# Mutating a minibinder against an Armatimonadota response regulator

The target is a response regulator from Armatimonadota containing a CheY-like receiver domain and an HTH DNA-binding domain.

Target sequence, possibly a single domain: MSSSQQYQAEIPKRIRLTRREKEILSLIGEGHPSKRVAEMLFVSKRTVDFHLDNIYHKLHVKNRLQALQLARRLGLLSASEVGDSGVGLEEP

Starting binder sequence: PSQELRERAESAMSDIAAVLKMPGHSEEDKARLRRIKALLSLLYNGKVSVREVLRAIEEAVRKAESKEVRNLFKMIRGILRANLQ

Modelled complex:
């Protein structure tokens, strides 16, 4: 039950998802396949897949399911969107 | 530059960085990718005009050796042109 955690999710200072990576993770969390994400962002599917590989590496996960599970734990996808103000994840 | 143009330049730089990490590019295509990324950084900081970046991108589209790199430049070109309306 329960509502989502109302914590201010701790924002790990060492996780450095770029703005593009956050966008892609959010769209994947809404269930869009990579091809659809590529169309929505005006890039190739190959570029989306490479961003996903970078996301998996930065999050220390092996695949899409694990990435989404971790993102929910970190509050990046709570309430079905990540772009709310999870802005503390700025890339250097 | 407008906030929208800066956001578009930033996203394009990120896409170029991702493509640069892919294996198999010629040294010439890597140089093209780095040059366009540097011009986008200058655009982001207001140091060059959109026209200057678009001129460089037109040349890069013509000279790109791989289809992947050429298509990326075409997409960036379209995004920047849309921000000139």
């Amino acid at each position: 039950m329960s509502s989502s955690q109302q914590y201010q999710a701790e924002i790990p200072k060492r996780i450095r998802l770029t703005r593009r990576e956050k966008e892609i993770l959010s769209l994947i969390g809404e269930g869009h396949p990579s091809k659809r994400v590529a169309e929505m962002l005006f890039v190739s599917k190959r570029t989306v897949d490479f961003h996903l590989d970078n996301i998996y590496h930065k999050l220390h996960v092996k695949n899409r399911l694990q990435a989404l599970q971790l993102a929910r734990r970190l509050g990046l996808l709570s309430a079905s969107e990540v772009g709310d103000s999870g802005v503390g994840l700025e890339e250097p | 530059p407008s906030q929208e143009l800066r956001e578009r330049a930033e996203s394009a730089m990120s896409d170029i960085a991702a493509v640069l990490k892919m294996p198999g590019h010629s040294e010439e295509d890597k140089a093209r990718l780095r040059r366009i990324k540097a011009l986008l950084s200058l655009l982001y900081n207001g140091k060059v005009s959109v026209r200057e970046v678009l001129r460089a991108i037109e040349e890069a589209v013509r000279k790109a050796e791989s289809k992947e790199v050429r298509n990326l430049f075409k997409m960036i070109r379209g995004i920047l042109r849309a921000n000139l309306q």

All structures and binding effects described here are computed predictions, not measurements.

## Round 1: E to R at position 7

The starting design is our first template, the best design so far, and this mutation reverses a charge on its first helix. The template has no reliable pose, so we cannot say what E7 touches. In the prediction, the variant behaves about like the template. It cannot be placed reliably either, and E7 stays.

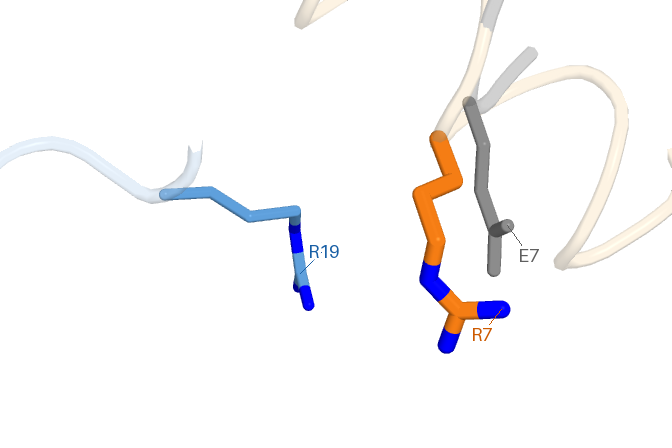
E to R at position 7 beside target R19, with the old side chain gray, the new one orange and target residues blue. Only one of the repeated predictions is pictured each time, with dashes for its possible hydrogen bonds; the discussion ignores those that don't recur across predictions.

## Round 2: M to L at position 22

Binder M22 sits in a loop, with no assignable partners. With leucine there, the predicted hold on the target tightens greatly. A credible pose emerges, with L22 against target R46 and F50. The branched, less flexible leucine probably fits the aromatic ring and the arginine's aliphatic stem better. This variant becomes the template.

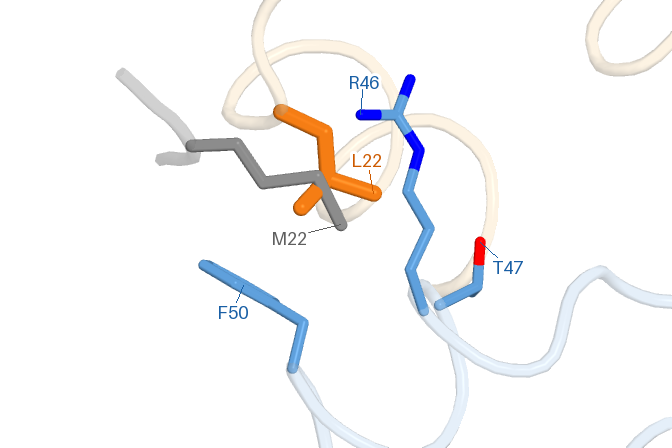
M to L at position 22, with target R46, T47 and F50.

## Round 3: A to V at position 18

Binder A18, on helix 1, touches target F50. Predicted affinity improves over the template. V18 reaches target T47 and H51 as well as F50, so its two extra methyl groups likely fill space that alanine leaves open. We carry the valine forward.

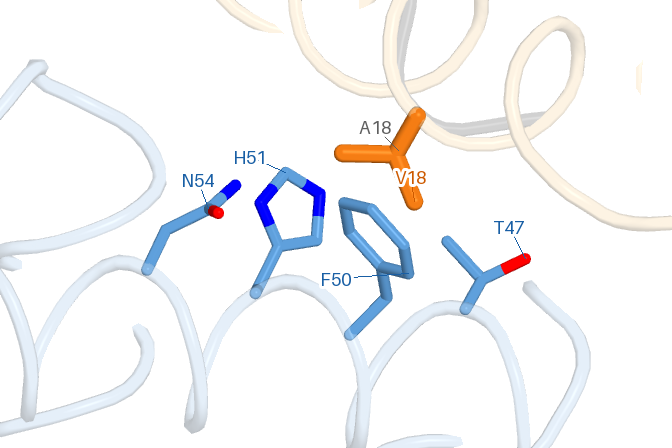
A to V at position 18, with target T47, F50, H51 and N54.

## Round 4: E to Q at position 7, V to G at position 18

Binder E7 forms a salt bridge with target R19, while V18 rests on target T47, F50 and H51. According to the prediction, this variant binds far worse than the template. No trustworthy pose remains. Glycine removes the packing side chain and may loosen the helix, though the lost charge could contribute too.

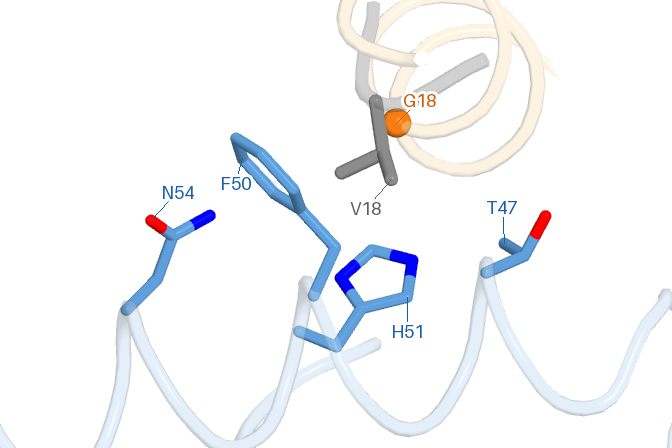
V to G at position 18, overlaid on the template's pose, with target T47, F50, H51 and N54.

## Round 5: K to Y at position 21, E to Q at position 68

Binder K21, on helix 1, lies against target F50. Binder E68, on helix 4, hydrogen-bonds to target S44 and T47 and pairs with the charge of R46. When both mutations are modeled, the complex is strongly destabilized. Its geometry becomes uncertain. Neutralizing E68 is a plausible cause, but so is the bulk of tyrosine.

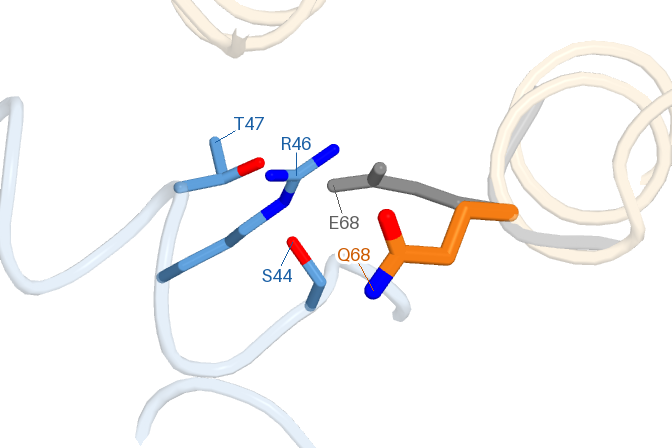
E to Q at position 68, overlaid on the template's pose, with target S44, R46 and T47.

## Round 6: K to H at position 21, E to D at position 68

Here histidine replaces the lysine on target F50, and a shorter acid replaces the glutamate that engages target S44, R46 and T47. The variant behaves as a badly compromised binder in the model. H21 still touches F50, but D68 merely rests on S44, without the hydrogen bonds or salt bridge. Binder H25 also loses its bond to target R46, although binder D15 gains contact with target R20. Reach seems to matter at position 68, with the caveat that histidine may share the blame.

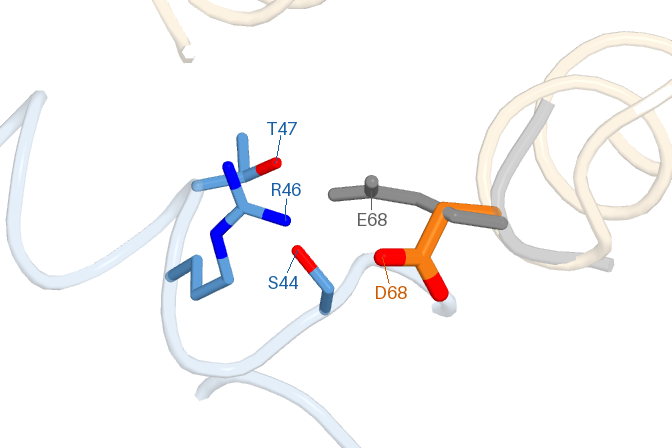
E to D at position 68, with target S44, R46 and T47.

## Round 7: E to N at position 7, S to D at position 14

On helix 1, E7 holds its salt bridge to target R19, while S14 only grazes target T18, R20 and H51. With both mutations present, the binder's grip is expected to tighten. N7 hydrogen-bonds to R19, and D14 settles against T18 and R20 while bonding to the backbone of R19 and R20. Binder E10 and D15 pick up packing on target R19 and R20 respectively, and binder S11 bonds to target E23.

An aspartate suits the exposed backbone amides at the start of a target helix, which may explain the gain, although neither mutation is tested alone. Both enter the template.

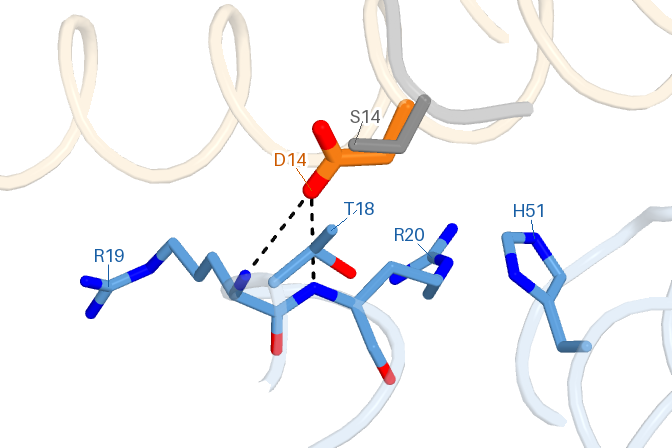
S to D at position 14, with target T18, R19, R20 and H51.

## Round 8: S to P at position 11, L to I at position 22

Binder S11 touches target R20 and bonds to E23, and binder L22 lies on target R46 and F50. Computed affinity falls below the template's. P11 touches target R19 and R20 but lacks the hydrogen bond. I22 keeps leucine's partners and binder V19 gains target T47, yet binder K21 leaves F50, and binder P23 and H25 lose their bonds to R46. Proline may distort helix 1, isoleucine may shift the loop, or both.

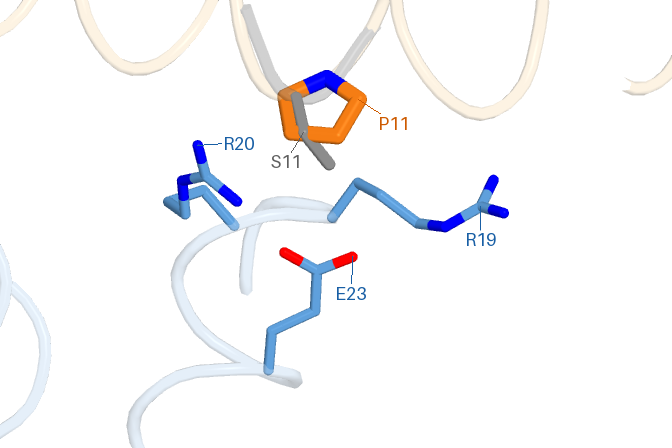
S to P at position 11, with target R19, R20 and E23.

## Round 9: E to K at position 68

This mutation reverses the charge of the binder residue that engages target S44, R46 and T47. The prediction has the variant binding far worse than the template. K68 makes none of those bonds and puts a positive charge near R46. Binder D15, V18 and P23 each lose a contact, while binder M75 and I79 gain packing on target V43 and F42 respectively. Lost bonds and repulsion together are the likely cause.

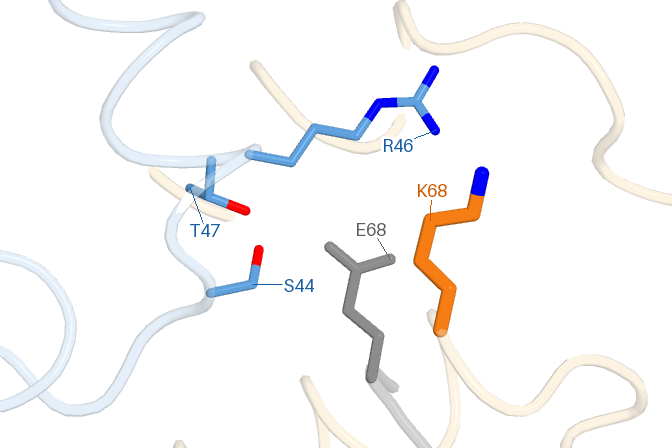
E to K at position 68, with target S44, R46 and T47.

## Round 10: N to E at position 7, V to K at position 19

Binder N7 hydrogen-bonds to target R19, and binder V19, also on helix 1, just brushes target T47. Modeling the pair greatly destabilizes the complex. E7 regains its salt bridge, while K19 bonds to target S44 and T47, and binder E68 loses its bond to T47. The lysine may be intruding on the site that E68 uses.

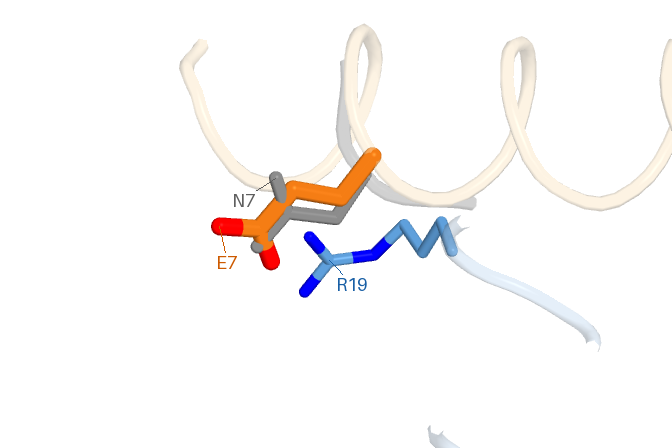
N to E at position 7, with target R19.

## Round 11: S to D at position 66

Binder S66 is a loop residue with no lasting target contact. The modeled variant behaves as roughly the template's equal. D66 finds no steady partner either, which probably explains the indifference, even though binder E68 loses its bond to target T47. The template keeps serine.

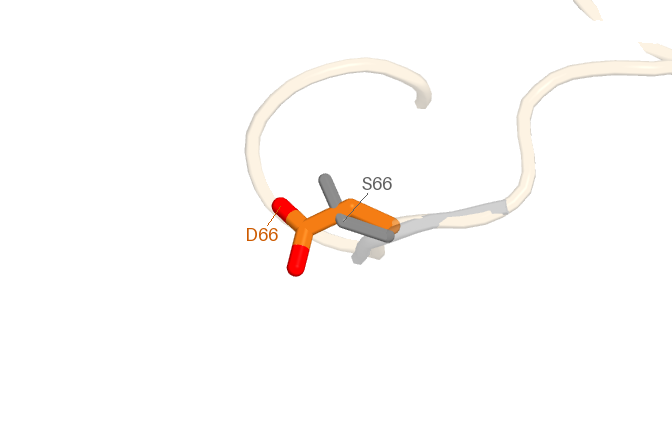
S to D at position 66, with no target residue near enough to draw.

## Round 12: N to M at position 7, D to T at position 15

Binder N7 bonds to target R19. Binder D15, on helix 1, forms a salt bridge with target R20, hydrogen-bonds to H51 and touches V43. With these mutations in place, the predicted hold loosens sharply. There is no dependable pose to inspect. Removing the well-connected carboxylate is the likelier cause, but methionine cannot be cleared.

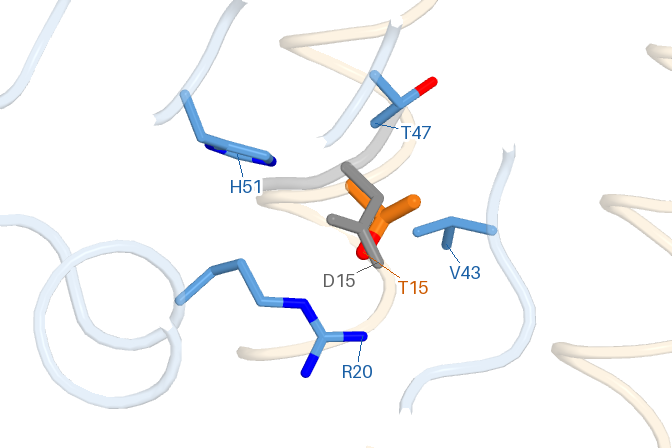
D to T at position 15, overlaid on the template's pose, with target R20, V43, T47 and H51.

## Round 13: M to T at position 75

Binder M75, on helix 4, leans on target F42. Predicted affinity is essentially retained. T75 still touches F42 and adds a hydrogen bond to its backbone, perhaps offsetting the smaller nonpolar surface. The template is unchanged.

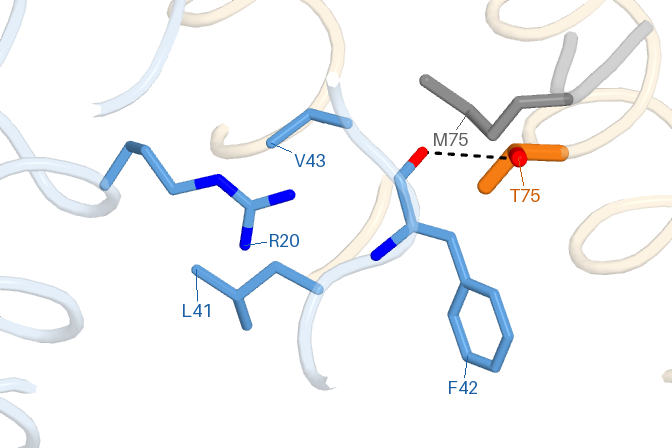
M to T at position 75, with target R20, L41, F42 and V43.

## Round 14: S to T at position 11, E to K at position 68

Binder S11 contacts target R20 and E23, and binder E68 ties into target S44, R46 and T47. By the prediction, this variant binds much more weakly than the template. It cannot be placed with confidence. K68 alone is very damaging in round 9, so we learn little about threonine.

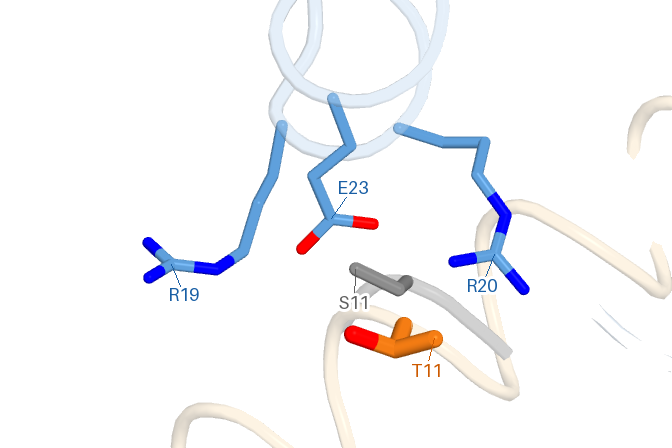
S to T at position 11, overlaid on the template's pose, with target R19, R20 and E23.

## Round 15: D to H at position 15

This time binder D15, the partner of target R20, V43 and H51, changes alone. When histidine is modeled, the complex is severely destabilized. No convincing pose survives. Presumably the larger, mostly neutral ring cannot replace a compact acid beside R20, which also fits round 12.

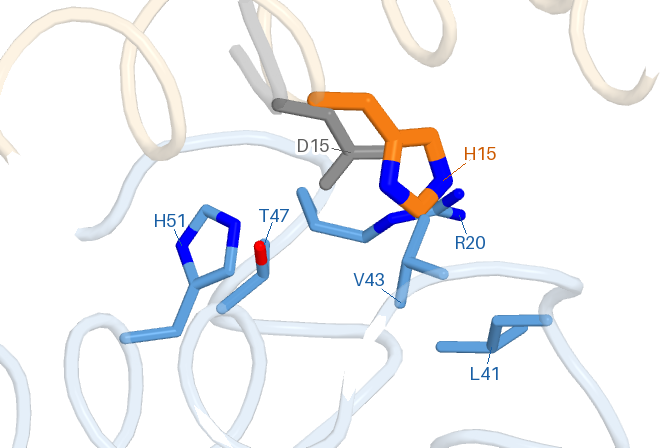
D to H at position 15, overlaid on the template's pose, with target R20, L41, V43, T47 and H51.

## Round 16: M to I at position 75

The binder methionine against target F42 now becomes a branched hydrophobic residue. The variant is predicted to be about as good a binder as the template. I75 keeps that contact, though binder D15 slips off target V43. F42 seems to accept several kinds of neighbor, and M75 stays.

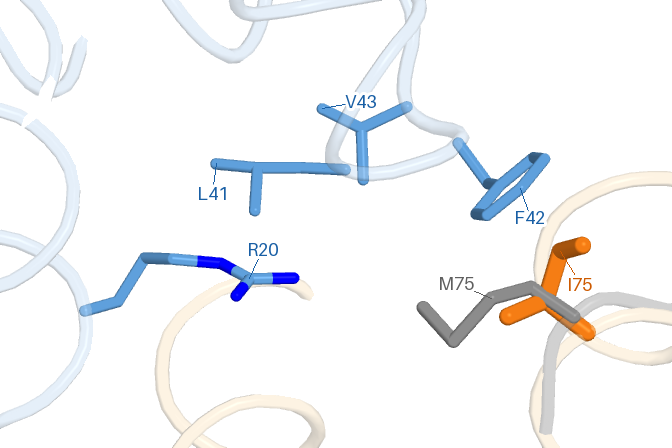
M to I at position 75, with target R20, L41, F42 and V43.

## Round 17: N to E at position 7, K to S at position 67

Binder N7 bonds to target R19, whereas K67, on helix 4, has no consistent partner. With both mutations, the computed grip holds about steady. E7 forms a salt bridge with R19, and S67 stays unengaged. Either type of bond to R19 apparently serves, which points to binder D14 for the gain in round 7 and binder K19 for the loss in round 10. The template stands.

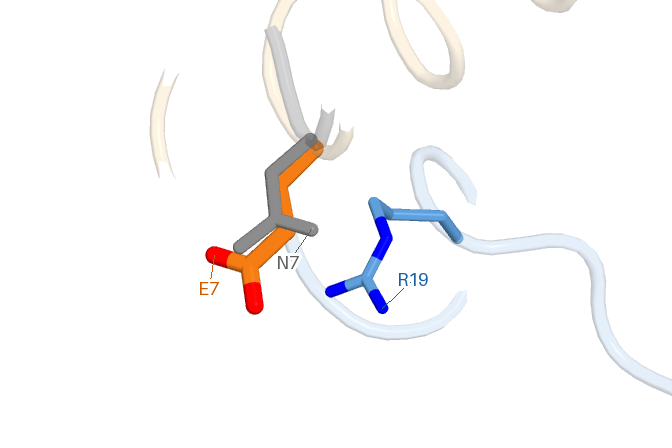
N to E at position 7, with target R19.

## The best design and what the target wants

The best design is the round 7 variant, predicted to bind far better than the start, with a confidently modeled interface. It carries E to N at position 7, S to D at position 14, A to V at position 18 and M to L at position 22.

Final sequence: PSQELRNRAESAMDDIAVVLKLPGHSEEDKARLRRIKALLSLLYNGKVSVREVLRAIEEAVRKAESKEVRNLFKMIRGILRANLQ

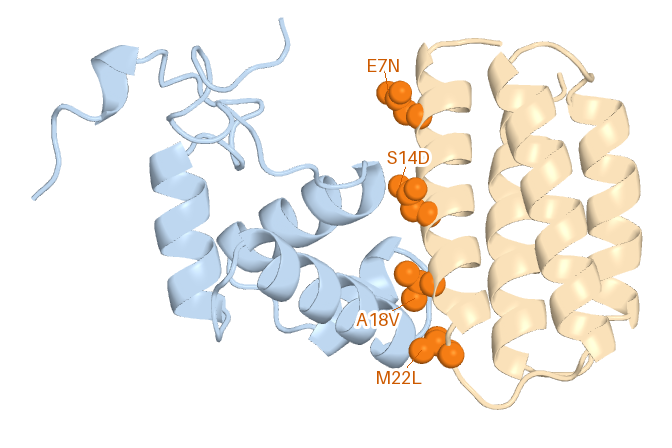
The whole final complex, with the target pale blue, the binder pale orange and side chains that differ from the start as orange spheres.

The predictions favor a small hydrophobic patch flanked by well-placed acids. Binder V18 and L22 cover the surface around target F50, supported by binder K21, while binder P23 and H25 hydrogen-bond to target R46. Aspartate is favored at position 14 for the backbone of target R19 and R20, and at position 15 for target R20 and H51. Position 68 appears to need both the charge and the length of glutamate to span target S44, R46 and T47.

The models allow latitude at binder positions 66, 67 and 75, and accept asparagine or glutamate at 7. They argue clearly against lysine at 68 and histidine at 15. Less certainly, since these come only from paired mutations, they also disfavor glycine at 18, proline in place of the hydrogen-bonding serine at 11, and a lysine at 19 that competes for the partners of E68.